# Reshaping a minibinder against an AraC effector-binding domain

The target is a bacterial protein containing an AraC effector-binding domain. Its site combines helices, strands and loops, with hydrophobic side chains among charged ones. The binder is a 65-residue minibinder with three helices, the first of which supplies most of the contacts.

Target sequence: MKIILIALTIESVILNMEGAHLKIEEFKDVTIAYMRRTGDYGFKNKILMENFKEHLRKENLLNSNSIILGIALDNPADTDRDKLRYDVGLIVSGEPNTALDIRKIPDGMYAVFELPHTEQDVAAFWSNIEQLVGDLTVDKAKPMIERYSADKVAKHLCEFCIPLKTD

Starting binder: SEEMKMLILLGAPYLRMVLLEERGDEFDEERFHREFDKLAKEVDGEEDDEKFAEAFRRFAAKFLQ

Folding the sequences together gives this model.
């Protein structure tokens, strides 16, 4: 699979990698209302997300413009499994009517990859991540973010947001 | 690179979650943990980003079809 990044301009770059599409996006002043768990990444992160969404539904915080984030705060390569932190968050503005904790997402540039949320496409994405990132420089000081919007979830799509160094 | 090692090892939990969603009770989580441990050990002494990707591809192939 060939990756066409910078040659298509900065406005929008489409990766023809069996459904993966890349955009370079600036995150600025993004605030979330969130829940956190600590422990090995995997099934319990899914449970946290399901419980979080249920909480949001009961509090009437979800609508068709809602954006939900999954955030891996720690690296399995250098953090014990029982100490890995994972956040699930709803992007909010103003003074949201919630008792949830509030925090900001690190500002900066992100490589945003859109792909079908299937075994095959997720495996292909991660199997080819070196080629997909190409010459872009990943900022290991910032977390990788999984992003879900209602319209993309309805199409069975997900987004992986990889933080980039700005020099 | 450390950045690529980070991404490769973070990729496994995301694959685990989609496997769980599509397979439910048929997903062998214990086997996944054992194979992830092998992946982490394989990449620990490695610095070549292409070899990280190859290691992940071999790991993922054990759970696809």
């Amino acid at each position: 699979m060939k990756i066409i990044l910078i040659a298509l301009t900065i406005e929008s770059v489409i990766l023809n990698m069996e459904g993966a599409h890349l955009k370079i996006e600036e995150f600025k002043d993004v605030t979330i209302a969130y829940m956190r768990r600590t422990g090995d990444y995997g099934f319990k992160n899914k449970i946290l997300m399901e419980n979080f969404k249920e909480h949001l539904r009961k509090e009437n915080l979800l609508n068709s413009n809602s954006i939900i984030l999954g955030i891996a705060l720690d690296n399995p390569a250098d953090t014990d499994r029982d100490k890995l932190r994972y956040d699930v968050g709803l992007i909010v503005s103003g003074e949201p009517n919630t008792a949830l904790d509030i925090r900001k997402i690190p500002d900066g540039m992100y490589a945003v990859f859109e792909l079908p949320h299937t075994e095959q496409d997720v495996a292909a994405f991660w199997s080819n991540i070196e080629q997909l990132v190409g010459d872009l420089t990943v900022d290991k000081a910032k977390p990788m973010i999984e992003r879900y919007s209602a319209d993309k979830v309805a199409k069975h799509l997900c987004e992986f947001c990889i933080p980039l160094k700005t020099d | 690179s450390e950045e690529m090692k980070m991404l490769i090892l973070l990729g496994a939990p995301y694959l685990r979650m989609v496997l769980l969603e599509e397979r439910g009770d048929e997903f062998d989580e214990e086997r996944f943990h054992r194979e992830f441990d092998k992946l982490a050990k394989e990449v620990d002494g490695e610095e070549d980003d292409e070899k990280f990707a190859e290691a992940f591809r071999r790991f993922a192939a054990k759970f696809l079809q």

Every structure and binding change here comes from computer prediction, with nothing measured at the bench. Each candidate is compared with the baseline, the best design so far, and substitutions always refer to the binder.

## Helix 1 and the surface around target Trp126

As a result of I8W/R23K, predicted affinity falls. Binder Ile8 only grazes target Trp126 and Ile129, whereas the new tryptophan hydrogen-bonds to the Trp126 backbone and rests against Ile129 and Glu130. Lys23 keeps the salt bridge that arginine makes with target Glu119. Binder Met6 and Met17 lose contacts while Met4 and Tyr14 gain some, so the bulky ring may shift the helix, although neither substitution is isolated.

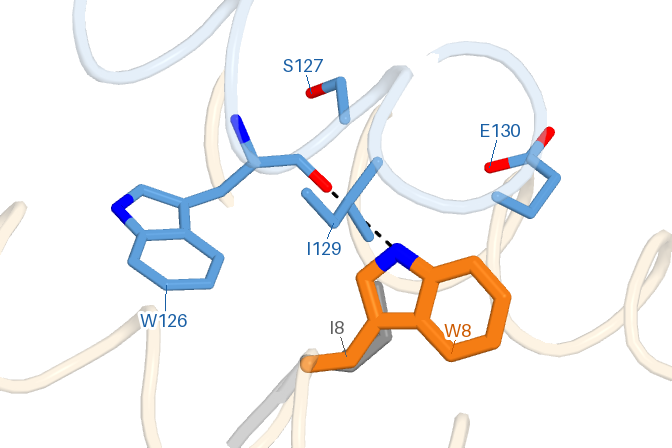
I8W beside target Trp126, Ser127, Ile129 and Glu130, with the old side chain gray, the new one orange and the target's residues blue. The close-ups each come from a single predicted structure, whose polar contacts are dashed; a bond that most other predictions lack is treated as absent in the text.

Modelled binding after L7E/Y14Q is far weaker, and the binder has no reliable placement. In the baseline, Leu7 sits among target Trp126, Ile129, Val138 and Ile162, while Tyr14 meets Trp126, Met144, Glu146 and Phe160. Burying a carboxylate in the leucine's hydrophobic surroundings is probably costly, but this pair alone cannot assign blame.

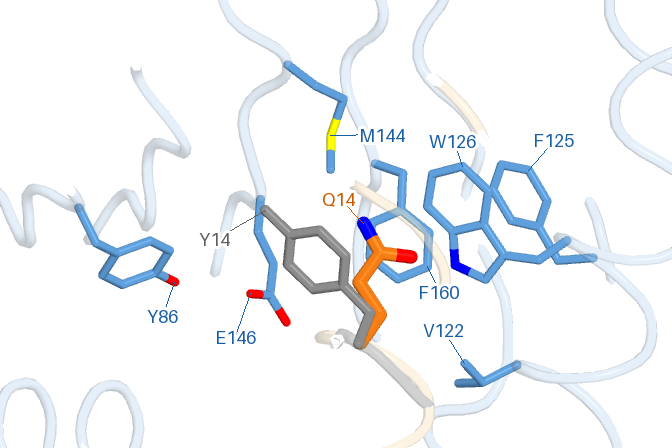
Y14Q laid onto the baseline pose, near target Trp126, Met144, Glu146 and Phe160.

## Facing target Ser127 and Glu119

The predicted change for A53Y is a large drop in binding. Ala53, on binder helix 3, just brushes target Ser127, and with tyrosine there the complex becomes uncertain. A light contact need not mean spare room: the ring may be too large for the gap.

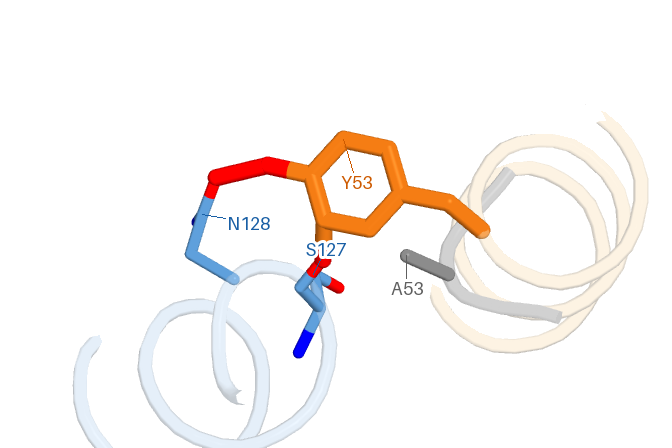
A53Y near target Ser127 and Asn128.

R23K/A53V is marked as strongly affinity-reducing in the prediction, with no dependable pose. Lysine could still reach target Glu119 in the earlier candidate, which casts some suspicion on valine, a branched residue that is bulkier than alanine and less suited to helices. Both substitutions may contribute.

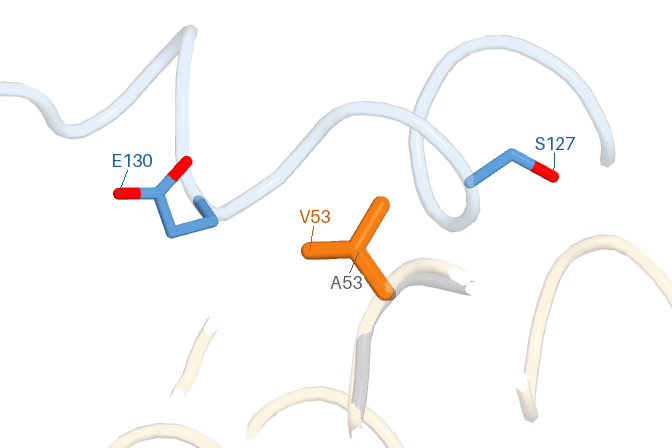
A53V laid onto the baseline pose, near target Ser127 and Glu130.

R23E also classes as a large computed loss of affinity, and the model cannot settle on a complex. It replaces the positive partner of target Glu119 with a negative one. Binder Glu22 already lies close to that glutamate, so the substitution likely turns an attraction into a cluster of repelling acids.

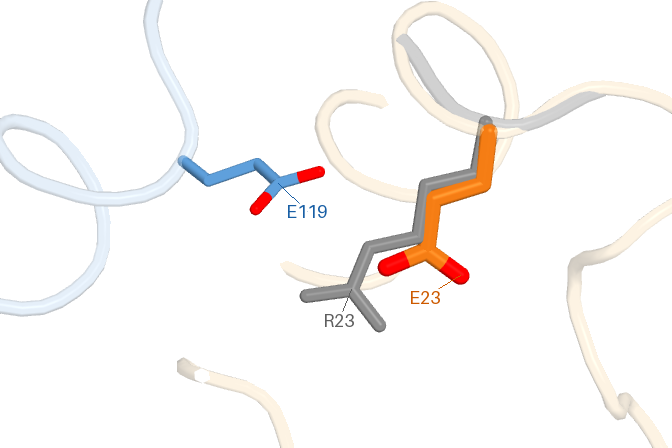
R23E laid onto the baseline pose, opposite target Glu119.

## The flanking contacts and the Trp126 surface

For E29H/D37G, the model expects binding to fall steeply and offers no trustworthy arrangement. Both positions are on binder helix 2, where Glu29 skims target Phe43 and Asp37 forms a salt bridge with target Arg81. Glycine removes that charge and may loosen the helix, though the histidine's share is unknown.

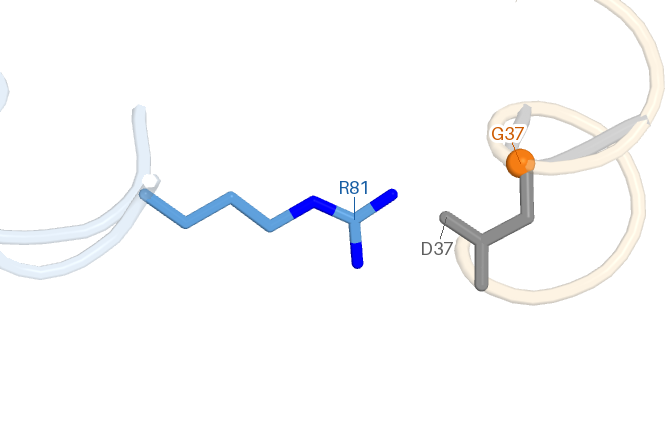
D37G laid onto the baseline pose, opposite target Arg81.

With D37S/L64Y, much of the predicted affinity is lost, along with any clear docking position. Serine cannot replace the charge pairing with target Arg81. Leu64, in the binder's terminal loop, lies against target Glu119 and Ala123, where a tyrosine might be crowded. Either change could account for the result.

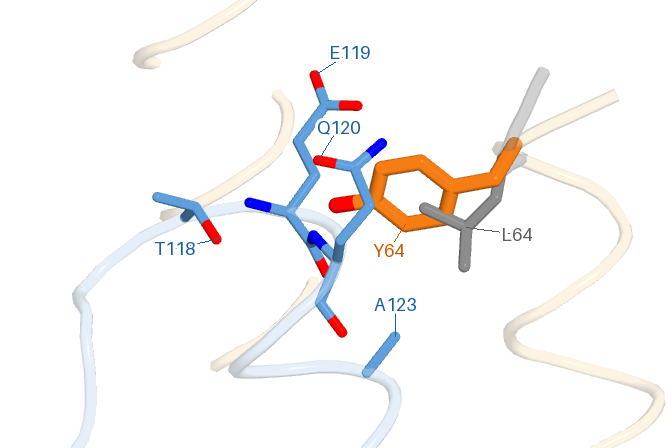
L64Y laid onto the baseline pose, near target Thr118, Glu119, Gln120 and Ala123.

Binding after G11Y is predicted to be greatly reduced, and the pose is unresolved. Gly11, within binder helix 1, makes only a faint contact with target Trp126. Having no side chain probably lets the helix lie close to the target, and an aromatic ring would push the two apart.

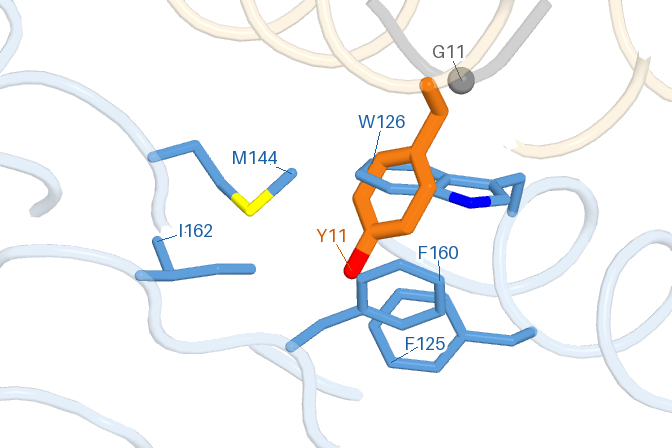
G11Y laid onto the baseline pose, near target Phe125, Trp126, Met144, Phe160 and Ile162.

L19F/F56W brings essentially no change in computed binding. Phe19 leans on target Glu119 as leucine does. On helix 3, Trp56 keeps the phenylalanine's contacts with target Trp126 and Ser127 and adds a hydrogen bond to Ser127. Other contacts come and go, perhaps cancelling out. The larger rings are tolerated together, but the starting design remains the baseline.

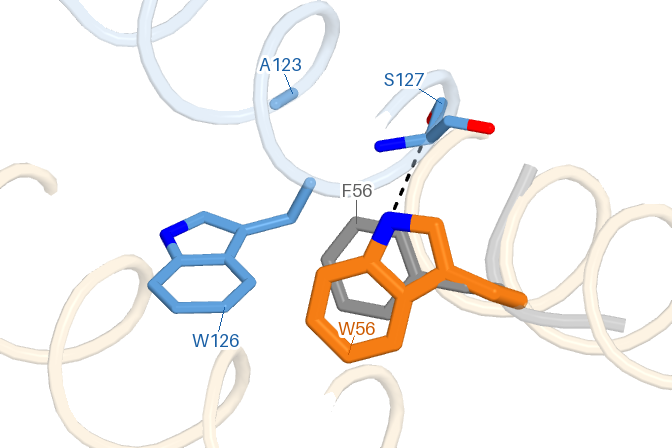
F56W beside target Ala123, Trp126 and Ser127.

## Along the first half of helix 1

Y14Q on its own is rated strongly affinity-enhancing by the model. Glutamine retains the tyrosine's contacts with target Trp126, Met144, Glu146 and Phe160, and adds a hydrogen bond to Glu146. Its slimmer, flexible side chain plausibly fits among the hydrophobic residues while offering an amide to the acid. Y14Q enters the baseline, and the result points to L7E as the likely problem in the earlier pair.

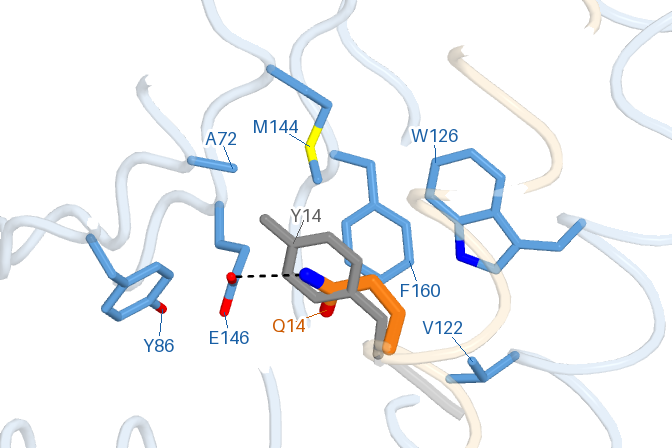
Y14Q among target Ala72, Tyr86, Val122, Trp126, Met144, Glu146 and Phe160.

L9N falls into the affinity-reducing class, with a large predicted loss. In the new baseline, Leu9 covers target Pro76 and Ala77. Asparagine reaches only Ala77, and binder Lys5 loses its own contact with that alanine. A short polar side chain seems a poor cover for this nonpolar stretch of loop, and it may also weaken the helix.

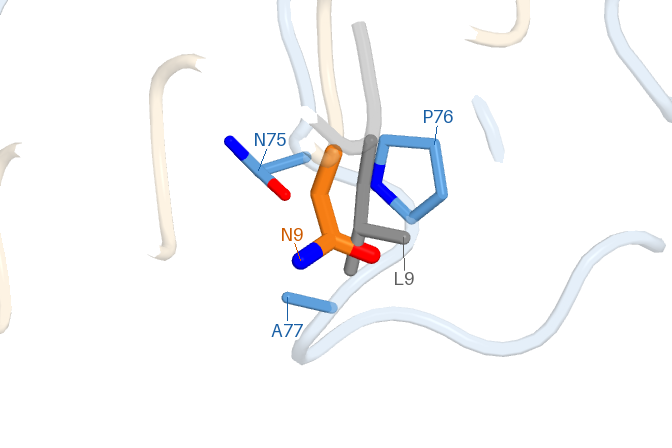
L9N beside target Asn75, Pro76 and Ala77.

For L10F/D37Q, binding is expected to drop sharply, and no credible complex emerges. Binder Leu10 nestles against target Tyr41 and Pro76, where a rigid ring may not fit. Glutamine at position 37 also gives up the charge that pairs with target Arg81, so the two effects cannot be separated.

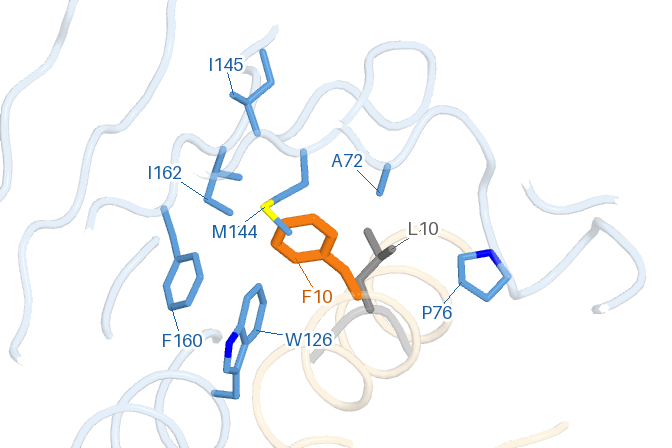
L10F laid onto the baseline pose, near target Ala72, Pro76, Trp126, Met144 and Phe160.

As a result of M6D, modelled affinity declines. Methionine lies against target Asn75 and Lys140. Aspartate forms a salt bridge with Lys140 and a backbone hydrogen bond with Asn75, but also comes close to target Asp78. Contacts shift nearby, with binder Leu7 losing target Val138. Repulsion and lost packing may outweigh the new polar bonds.

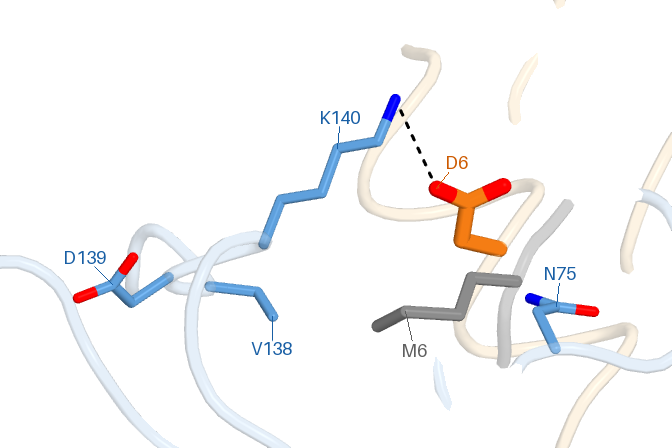
M6D near target Asn75, Val138, Asp139 and Lys140.

## Around target Arg81 and the edges of the site

Predicted binding improves after H33N/A53S. On binder helix 2, His33 hydrogen-bonds to target Arg81, while asparagine has no lasting target contact, and binder Phe36 also loses its packing with Arg81. Ser53 lightly meets target Ser127 and Glu130, staying small where tyrosine and valine add bulk. The contacts do not explain the gain, and both substitutions join the baseline.

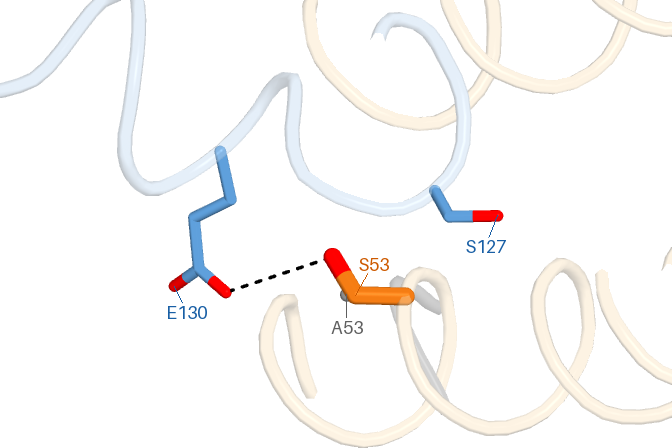
A53S near target Ser127 and Glu130.

The computed change for R23Q/D37N is a large decrease in binding, with the binder's position left uncertain. Neutral amides replace the charges behind the salt bridges to target Glu119 and Arg81. Hydrogen bonding alone may be insufficient at these positions, though the pair does not show which matters more.

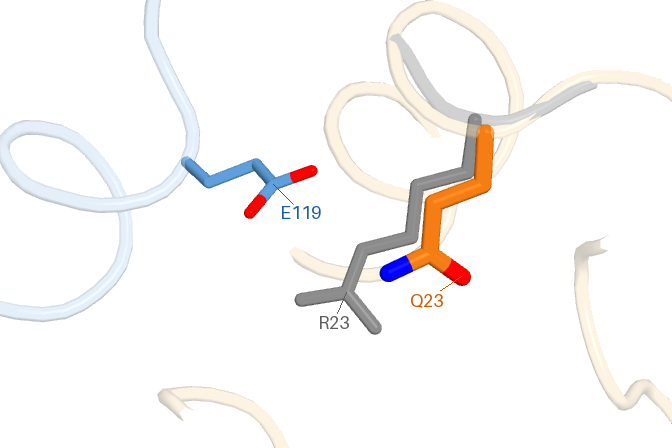
R23Q laid onto the baseline pose, opposite target Glu119.

P13I/F36Y earns an affinity-enhancing prediction. Binder Pro13 touches target Tyr41, and isoleucine extends that contact to Pro76 while restoring a backbone NH inside helix 1. On helix 2, Tyr36 rests against target Arg81, which phenylalanine now only grazes. Better packing or a more regular helix could each help, and both substitutions are kept.

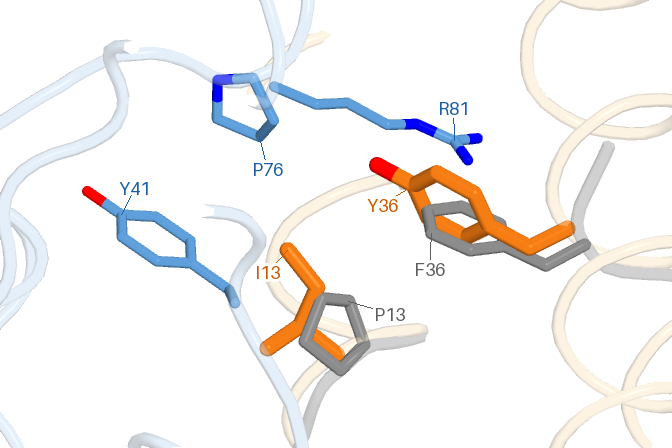
P13I and F36Y with target Tyr41, Pro76 and Arg81.

## What this target wants from a binder

The best design carries P13I/Y14Q/H33N/F36Y/A53S. Its interface is confidently modelled, and it is predicted to bind far better than the starting design.

Final binder: SEEMKMLILLGAIQLRMVLLEERGDEFDEERFNREYDKLAKEVDGEEDDEKFSEAFRRFAAKFLQ

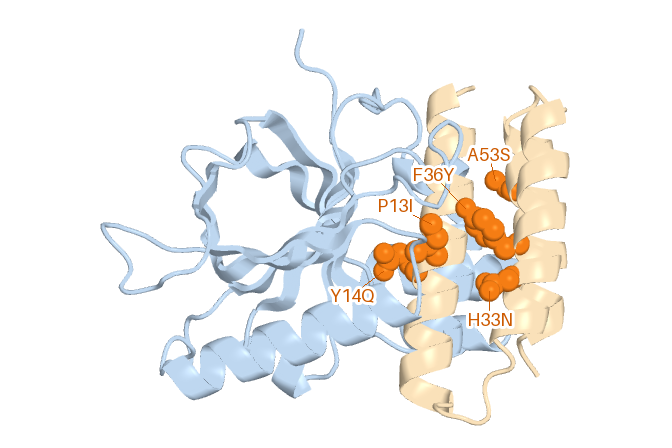
The whole final complex, with the target pale blue, the binder pale orange and side chains that differ from the start as orange spheres.

The predictions favor a closely fitted helix 1. Binder Leu7 supplies a hydrophobic side chain for the patch around target Trp126 and Ile129, while Met6, Leu9, Leu10 and Ile13 cover the loop at target Asn75 to Ala77. Gly11 leaves room for close approach. Gln14, the only isolated improvement, combines packing with a hydrogen bond to target Glu146.

Around this core, the favored designs keep a positive charge at binder position 23 for target Glu119 and a negative one at 37 for target Arg81, although position 37 is only ever changed alongside another. They have an aromatic residue at 56 and a small one at 53. Asn33, Ser53, Ile13 and Tyr36 have support only as pairs.

The predictions argue against large rings at binder positions 11 and 53, acids at 6, 23 and probably 7, and a short polar residue at 9. An added hydrogen bond or salt bridge is not enough in itself, and appears most useful when the surrounding packing survives.